# Reading a helical target through one nanobody's mutations

The residue to watch on this target is a lysine. It lies on a helix, carries a positive charge, and meets the starting binder at several points, through both side chains and backbone. Around it are small hydrophobic residues, a tyrosine and a few acidic residues, so one compact site asks for several kinds of chemistry.

The target is an RNA polymerase sigma-70 region 4 domain-containing protein from Alphaproteobacteria. In bacterial sigma factors, this region typically helps recognise promoter DNA. The binder is a nanobody, which reaches its target mainly through three loops, CDR1, CDR2 and CDR3. Every structure and every outcome here is computed; nothing has been measured in a laboratory.

Target sequence: MEQSASGPEQERNAAIYVAVMDGATFGQLAEKYGISRVRVKKAYAREREKAWEARRRGESSYRDRPFPADV

Starting nanobody sequence: QVQLVETGGGSVQAGDSLTLSCAASERLFRYLDLGWYRQVPGKEREPVAALNSVSGRTNYADSVEGRFTISRDNAKNTMYLRMSSLKPEDTAVYYCAASLGSGSSWSYRYWGQGTQVTVSS

Predicted structure:
């Protein structure tokens, strides 16, 4: 348990972000991880903000994931 | 996007064992729900085995239970299907499958290209 804020939580939140970018719903992820839909949405929002900050710093080669397309 | 590559297919005799591997290109591999499917030409693709990313729980088709084992190695980003006591009826193209976001019904979003397994009597 030794990464800075919470290694497993940080990895889960990154997985949530990638899953949403791939079309998963907040409800599906809430069920999968056993947390509330609100907490999933907050995790996605924070990870999206981090991705935006990385793009502004010119780190586009890092895990470049487009925003999810509509159907 | 998650890329999946199967290896280990081939031709064997009835009663033999064979292990399939599925390498993934995703650093969040341990969060993937994982599965193996197979398809005989002219038939629908059918589930063979599944591994839940959170609980580690496994499920098998009745026709393979007791003979096949799904497993994973998170350090190598690789899933396995160990097949023993193979029968001619196990002849098929085997596909690995994965999803980060499935919450129900084991719907898989990413699929490999398939590897042929042929079992002769």
């Amino acid at each position: 348990m030794e990464q800075s804020a919470s290694g497993p939580e940080q990895e889960r939140n990154a997985a949530i972000y990638v899953a949403v970018m791939d079309g998963a719903t907040f409800g599906q992820l809430a069920e999968k991880y056993g947390i509330s839909r609100v907490r999933v949405k907050k995790a996605y929002a924070r990870e999206r903000e981090k991705a935006w900050e990385a793009r502004r710093r010119g780190e586009s080669s890092y895990r470049d994931r487009p925003f999810p397309a509509d159907v | 996007q998650v890329q999946l590559v199967e290896t280990g297919g081939g031709s064997v005799q009835a009663g033999d064992s064979l292990t399939l591997s599925c390498a993934a290109s995703e650093r969040l591999f341990r969060y993937l729900d994982l599965g193996w499917y197979r398809q005989v030409p002219g038939k629908e693709r059918e589930p063979v085995a599944a591994l839940n990313s959170v609980s580690g729980r496994t499920n098998y088709a009745d026709s393979v239970e007791g003979r096949f084992t799904i497993s994973r190695d998170n350090a190598k980003n690789t899933m396995y299907l160990r097949m023993s006591s193979l029968k001619p009826e196990d002849t098929a193209v085997y596909y690995c499958a994965a999803s980060l976001g499935s919450g129900s019904s084991w719907s898989y979003r990413y699929w490999g290209q398939g590897t042929q397994v042929t079992v002769s009597s």

Residues are numbered sequentially along each chain as shown. The lysine is the target's K32. In the starting model, the binder's D33 forms a salt bridge with it, V54 packs against it, and the backbones of Y31 and L100 hydrogen-bond to it. Each round tests one or two mutations on the best design so far. Mutations predicted to improve binding are kept; otherwise the design stays as it was.

Round 1. Characterise the binding outcome of L28N + Y110N, one mutation in CDR1 and one in CDR3.
Result: Impaired binding is predicted, a plain loss, so the starting design remains the best so far. The binder's L28 packs on the target's A14 and A15, while its Y110 hydrogen-bonds to the target's D22. Neither asparagine can be placed reliably in the model. Polar N28 is probably a poorer partner for two alanines, but the pair doesn't show which mutation matters more.

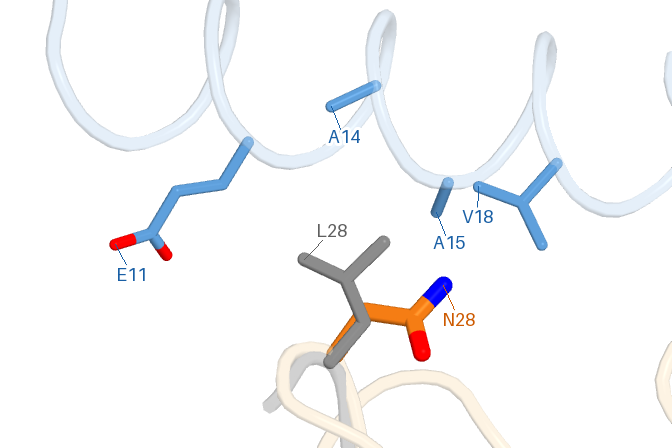
Close-up of L28N near the target's E11, A14, A15 and V18, laid onto the earlier design's pose, with the old side chain gray, the new one orange and the target's residues blue. The close-ups each come from a single predicted structure, whose polar contacts are dashed; the description keeps to bonds found in a majority of the models.

Round 2. Is complex formation with the target favoured or disfavoured by R109Y + Y110W, two neighbours in CDR3?
Result: Disfavoured, by prediction, and plainly so; neither mutation is kept. In the best design so far, the binder's R109 side chain hydrogen-bonds to the backbone of the target's D22, and Y110 hydrogen-bonds to D22 as well. The model gives no dependable position for either replacement. One likely factor is the loss of arginine's positive charge beside an acidic residue, though Y110W changes at the same time.

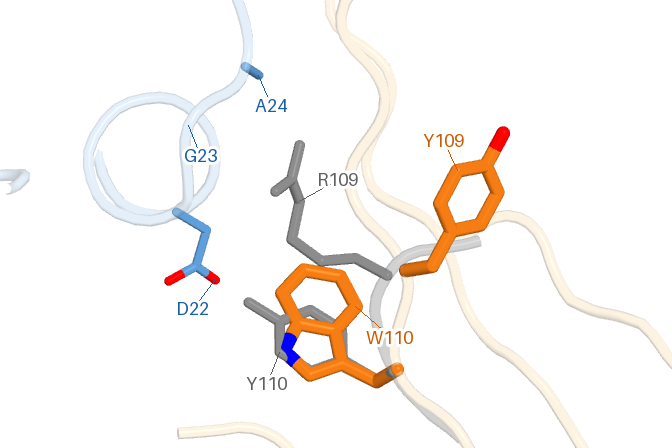
Close-up of R109Y + Y110W near the target's D22, G23 and A24, laid onto the earlier design's pose.

Round 3. Verdict on D33W, a single mutation in CDR1?
Result: Detrimental, the prediction says, with a plain loss, and D33 stays. The binder's D33 forms a salt bridge with the target's K32. Tryptophan is large and uncharged, so it can't replace that bridge, and its own position in the model is uncertain. Losing the negative charge opposite a lysine is the probable reason, and here no second mutation blurs the picture.

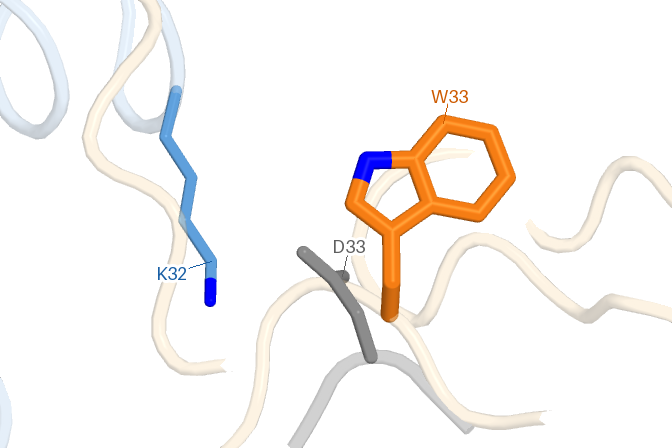
Close-up of D33W near the target's K32, laid onto the earlier design's pose.

Round 4. Characterise the binding outcome of L28F, back in CDR1.
Result: Unchanged binding is predicted, and the best design so far keeps its leucine. L28 packs on the target's A14 and A15. The contacts of F28 can't be read with confidence, but phenylalanine is also hydrophobic, which may be why this swap costs nothing.

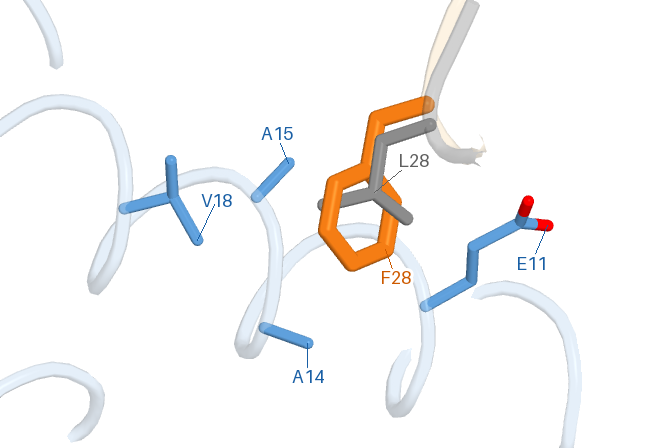
Close-up of L28F near the target's E11, A14, A15 and V18.

Round 5. Is complex formation favoured or disfavoured by Y31W + R109H, which pairs CDR1 with CDR3?
Result: Disfavoured, according to the prediction, by a plain margin; both residues stay as they were. The binder's Y31 packs on the target's E11, R12, A15 and Y33, and also hydrogen-bonds to E11 and to the backbones of P8 and R12. R109 hydrogen-bonds to the backbone of D22. Neither new side chain settles into a trustworthy position. Tryptophan is bulkier than tyrosine and may fit this crowded spot less well, but R109H could equally be responsible.

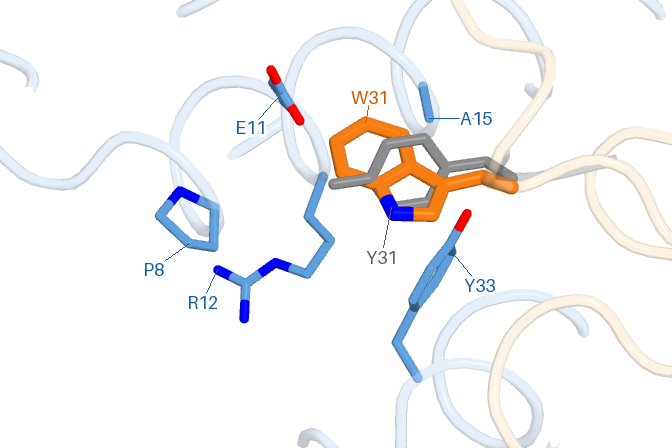
Close-up of Y31W near the target's P8, E11, R12, A15 and Y33, laid onto the earlier design's pose.

Round 6. Verdict on D33G + R109F?
Result: Detrimental, as predicted, again a plain loss, and the design is unchanged. D33G removes the CDR1 side chain that bridges to the target's K32. R109F replaces the CDR3 side chain that hydrogen-bonds to the backbone of the target's D22. The model is unsure of both new residues. Each mutation removes a charge that sits near an opposite one, which probably hurts, but their shares can't be separated.

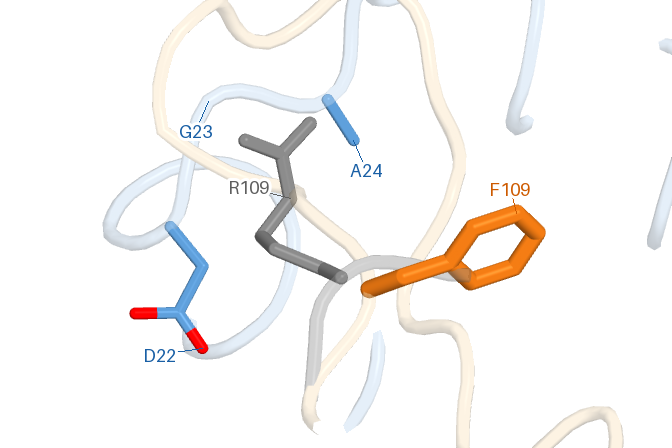
Close-up of R109F near the target's D22, G23 and A24, laid onto the earlier design's pose.

Round 7. Characterise the binding outcome of G103V + R109N, both in CDR3.
Result: Impaired binding is the prediction, a plain loss, and neither mutation is carried forward. G103 makes only slight contact with the target's Q28 and E31, whereas R109 hydrogen-bonds to the backbone of D22. The new contacts are unclear at both positions. Asparagine is polar but uncharged, so it may be a weaker match for the acidic D22; any effect of V103 remains unknown.

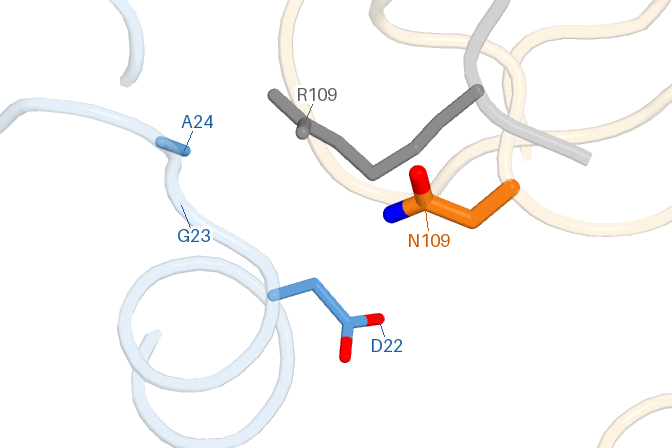
Close-up of R109N near the target's D22, G23 and A24.

Round 8. Is complex formation favoured or disfavoured by V54P + G101V, in CDR2 and CDR3?
Result: Favoured, in the prediction, by a plain margin; P54 and V101 both enter the best design so far. P54 packs on the target's K32 and Y33, just as V54 did. G101 only grazed the target, while V101 packs on A24. Elsewhere, the backbone of the binder's S53 gains a hydrogen bond to K32, and Y31 loses its bond to the backbone of R12. The added hydrophobic side chain at 101 may help, but the proline could also contribute.

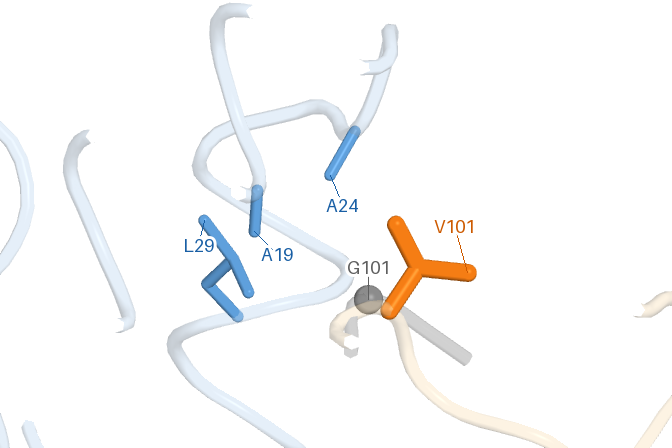
Close-up of G101V near the target's A19, A24 and L29.

Round 9. Verdict on L28R + L100D, which puts a charge in CDR1 and another in CDR3?
Result: Detrimental, the model predicts, with a plain loss, and both leucines stay. The binder's L28 packs on the target's A14 and A15, and L100 packs on V18 and A19. Neither charged replacement has a reliable pose. Charged side chains are probably poor substitutes against these small hydrophobic residues, although the test can't say which one does more harm.

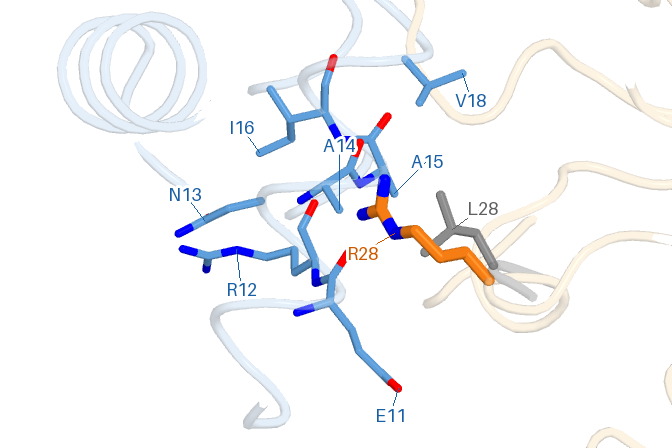
Close-up of L28R near the target's E11, R12, N13, A14, A15, I16 and V18, laid onto the earlier design's pose.

Round 10. Characterise the binding outcome of L100W, a single CDR3 mutation.
Result: Improved binding is predicted, and the gain is large, so W100 joins the best design so far. L100 packs on the target's V18 and A19. W100 keeps both contacts, adds packing on D22, and makes a backbone hydrogen bond to K32. The binder's R109 also gains a salt bridge with D22, while P54 no longer packs on K32. Tryptophan's larger hydrophobic surface is a likely reason for the gain.

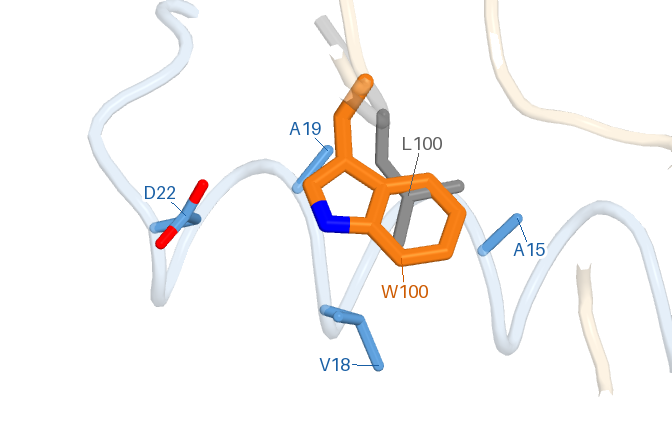
Close-up of L100W near the target's A15, V18, A19 and D22.

Round 11. Is complex formation favoured or disfavoured by Y31F + V101G?
Result: Neither; the prediction is about level, and the best design so far keeps Y31 and V101. F31 loses the side-chain hydrogen bond to the backbone of the target's P8 but still packs on E11, R12, A15 and Y33, and its backbone still bonds to K32. G101 gives up V101's packing on A24, Q28 and L29. W100 loses its packing on D22 and its backbone bond to K32 but gains packing on A15; the binder's L28 and P54 also gain contacts, with E11 and K32. These shifts may offset one another.

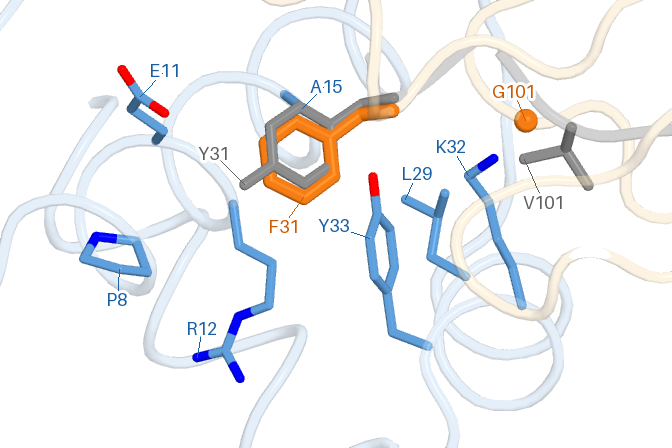
Close-up of Y31F + V101G near the target's P8, E11, R12, A15, L29, K32 and Y33.

Round 12. Verdict on R27I, alone in CDR1?
Result: Neutral, by prediction, and R27 stays. The binder's R27 packs on the target's Y62, while I27 has no lasting contact with the target. The contact disappears without a predicted penalty, which suggests it contributes little in this design.

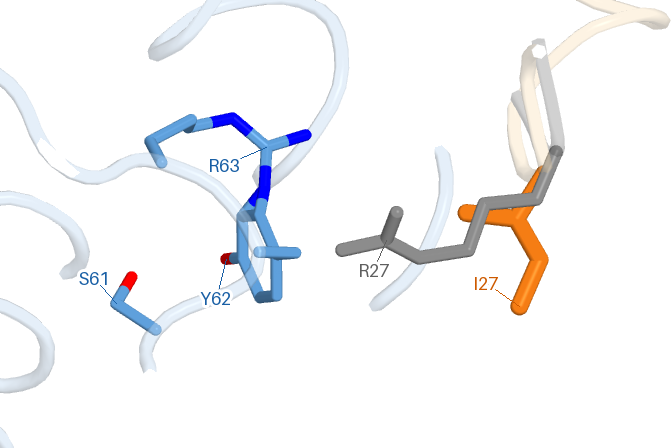
Close-up of R27I near the target's S61, Y62 and R63.

Round 13. Characterise the binding outcome of Y31R + D33T, both in CDR1.
Result: Impaired binding is predicted, and this time the loss is large; neither mutation is kept. Y31 packs on the target's E11, R12, A15 and Y33, and D33 bridges to K32. The model can't place R31 or T33 with confidence. The pair swaps an aromatic residue for a positive charge and removes a negative one, a probable handicap near the target's R12 and K32. The two effects remain tangled.

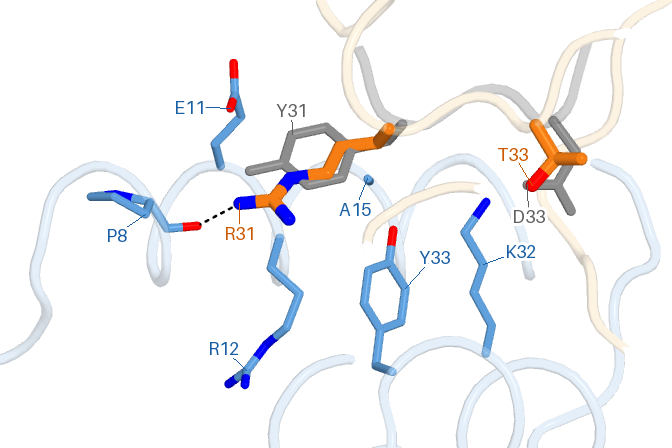
Close-up of Y31R + D33T near the target's P8, E11, R12, A15, K32 and Y33.

Round 14. Is complex formation favoured or disfavoured by L32I + R109M, in CDR1 and CDR3?
Result: Disfavoured, and strongly, in the prediction, so the design doesn't change. I32 touches the target's K32 as lightly as L32 did. M109 still packs on D22 but loses R109's salt bridge and its hydrogen bond to the D22 backbone. W100 gains packing on A15 and a hydrogen bond to D22, while V101 loses its packing on L29. Methionine's lack of charge is a plausible cause, but L32I can't be ruled out.

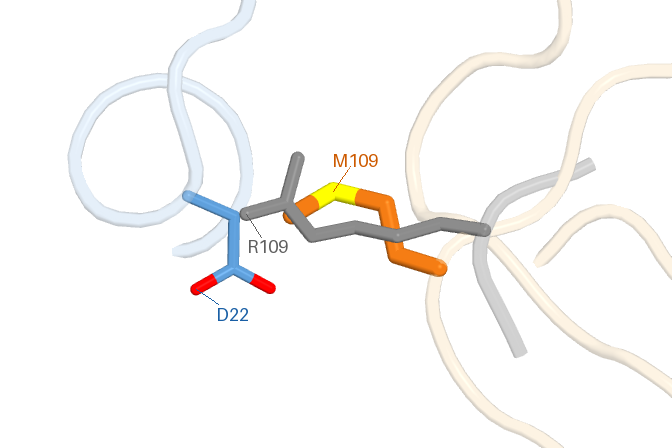
Close-up of R109M near the target's D22.

Round 15. Verdict on S53Y + W100E, in CDR2 and CDR3?
Result: Detrimental, with a large predicted loss; S53 and W100 stay. W100 packs on the target's V18, A19 and D22, and the backbones of both S53 and W100 hydrogen-bond to K32. Neither replacement can be positioned reliably. Glutamate gives up the aromatic surface and brings a negative charge near acidic D22, which probably hurts, though S53Y may add to the damage.

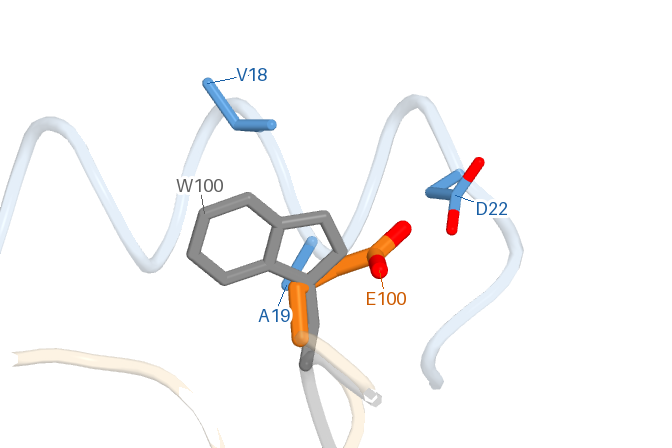
Close-up of W100E near the target's V18, A19 and D22, laid onto the earlier design's pose.

Round 16. Characterise the binding outcome of R30G + Y31F, adjacent in CDR1.
Result: Unchanged binding is predicted, and the best design so far stays in place. R30 forms a salt bridge with the target's E11, and G30 has no steady contact to replace it. F31 loses the hydrogen bond to the P8 backbone but keeps its packing on E11, R12, A15 and Y33, along with its backbone bond to K32. V101 also stops packing on L29. The retained aromatic packing may be what matters most at position 31.

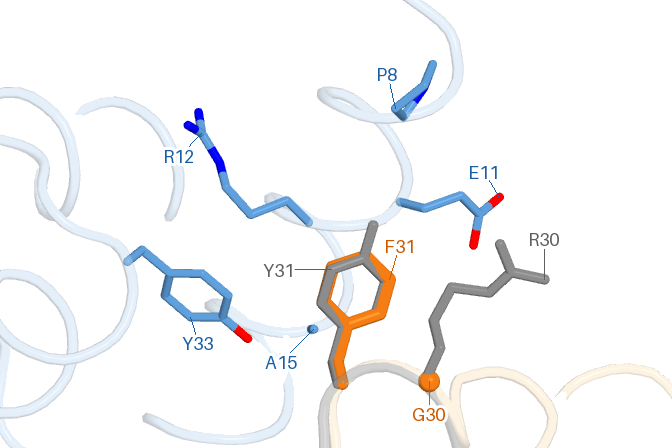
Close-up of R30G + Y31F near the target's P8, E11, R12, A15 and Y33.

Round 17. Is complex formation favoured or disfavoured by D33I + R109N?
Result: Disfavoured, with a large predicted loss, and both charged residues remain. D33 bridges to the target's K32; R109 bridges to D22, packs on it and hydrogen-bonds to its backbone. The model offers no firm pose for I33 or N109. Both replacements are uncharged, so losing two salt bridges together is a reasonable explanation, without saying which costs more.

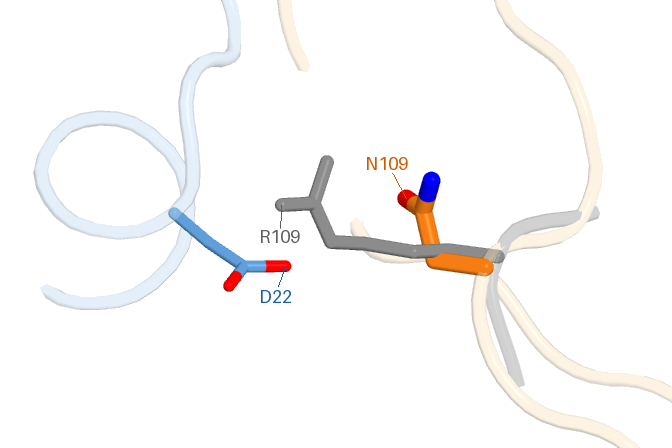
Close-up of R109N near the target's D22, laid onto the earlier design's pose.

Round 18. Verdict on L32Y, a single CDR1 mutation?
Result: Detrimental, the prediction says, and by a large margin, so L32 stays. L32 makes only slight contact with the target's K32, and the pose of Y32 is uncertain. The contacts don't explain so large a loss. Tyrosine is bigger and more polar than leucine, but whether either property is the problem can't be read from this model.

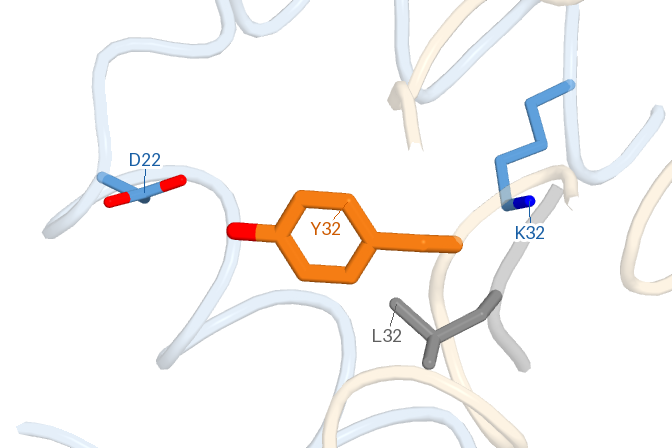
Close-up of L32Y near the target's D22 and K32, laid onto the earlier design's pose.

Round 19. Characterise the binding outcome of S102G + R109K, both in CDR3.
Result: Improved binding is predicted, a plain gain, and both mutations enter the best design so far. K109 retains everything R109 does at the target's D22: the salt bridge, the packing and the hydrogen bond to its backbone. Position 102 has no steady target contact before or after, and the S53 backbone loses its bond to K32. Lysine's positive charge fits the preserved contacts, but they don't explain why the pair does better.

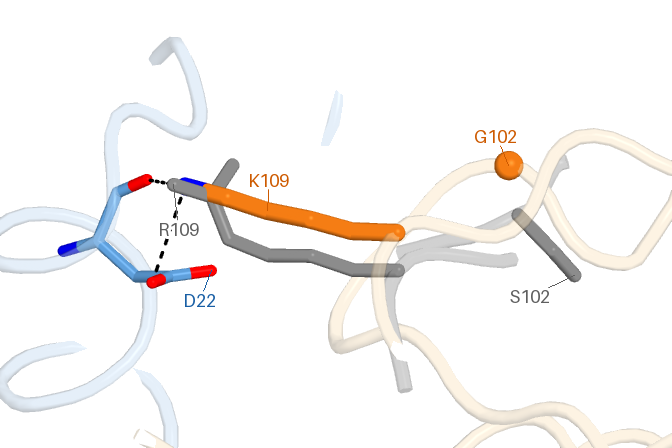
Close-up of S102G + R109K near the target's D22.

The best design overall is therefore the one from round 19. It carries V54P, L100W, G101V, S102G and R109K, and is predicted to bind far better than the starting design.

Final nanobody sequence: QVQLVETGGGSVQAGDSLTLSCAASERLFRYLDLGWYRQVPGKEREPVAALNSPSGRTNYADSVEGRFTISRDNAKNTMYLRMSSLKPEDTAVYYCAASWVGGSSWSYKYWGQGTQVTVSS

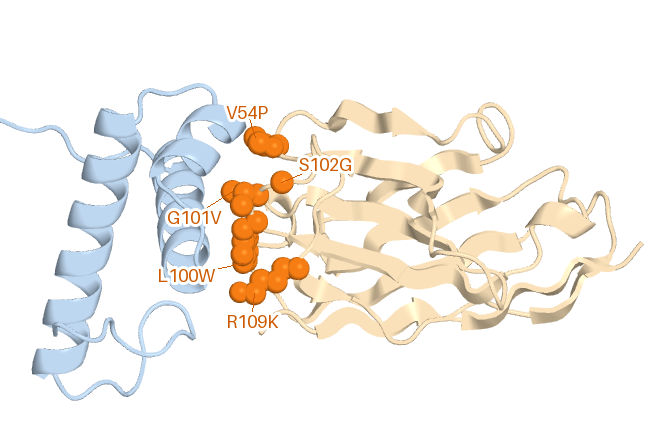
The whole final complex, with the target pale blue, the binder pale orange and the side chains that differ from the start shown as orange spheres.

What does this target want from a binder? At position 100, the predictions favor a large aromatic side chain against the target's V18, A19 and D22. Tryptophan gives a large gain on its own, while acidic residues fare badly in both pairs that include them. At position 33, they favor a negative charge facing K32: every replacement tried loses, including tryptophan alone.

At position 109, they favor a positive charge beside D22. Lysine appears in an improved pair, and tyrosine, histidine, phenylalanine, asparagine and methionine all appear in worse ones, but no mutation there was tested alone. Y110 also meets D22 and is best kept, with the same caution.

Position 31 seems to need an aromatic ring more than a hydroxyl, since phenylalanine appears in two neutral pairs. Position 28 suits a hydrophobic side chain against A14 and A15; phenylalanine is neutral there, while asparagine and arginine appear only in losing pairs. L32 is best left alone, even though its contacts don't show why. R27 looks open to change, and R30 may be too.

P54 and V101 arrived together in an improved design, so their separate value is unsettled, as is that of G102. The predictions advise against placing acids at position 100 or giving up the charges that face K32 and D22.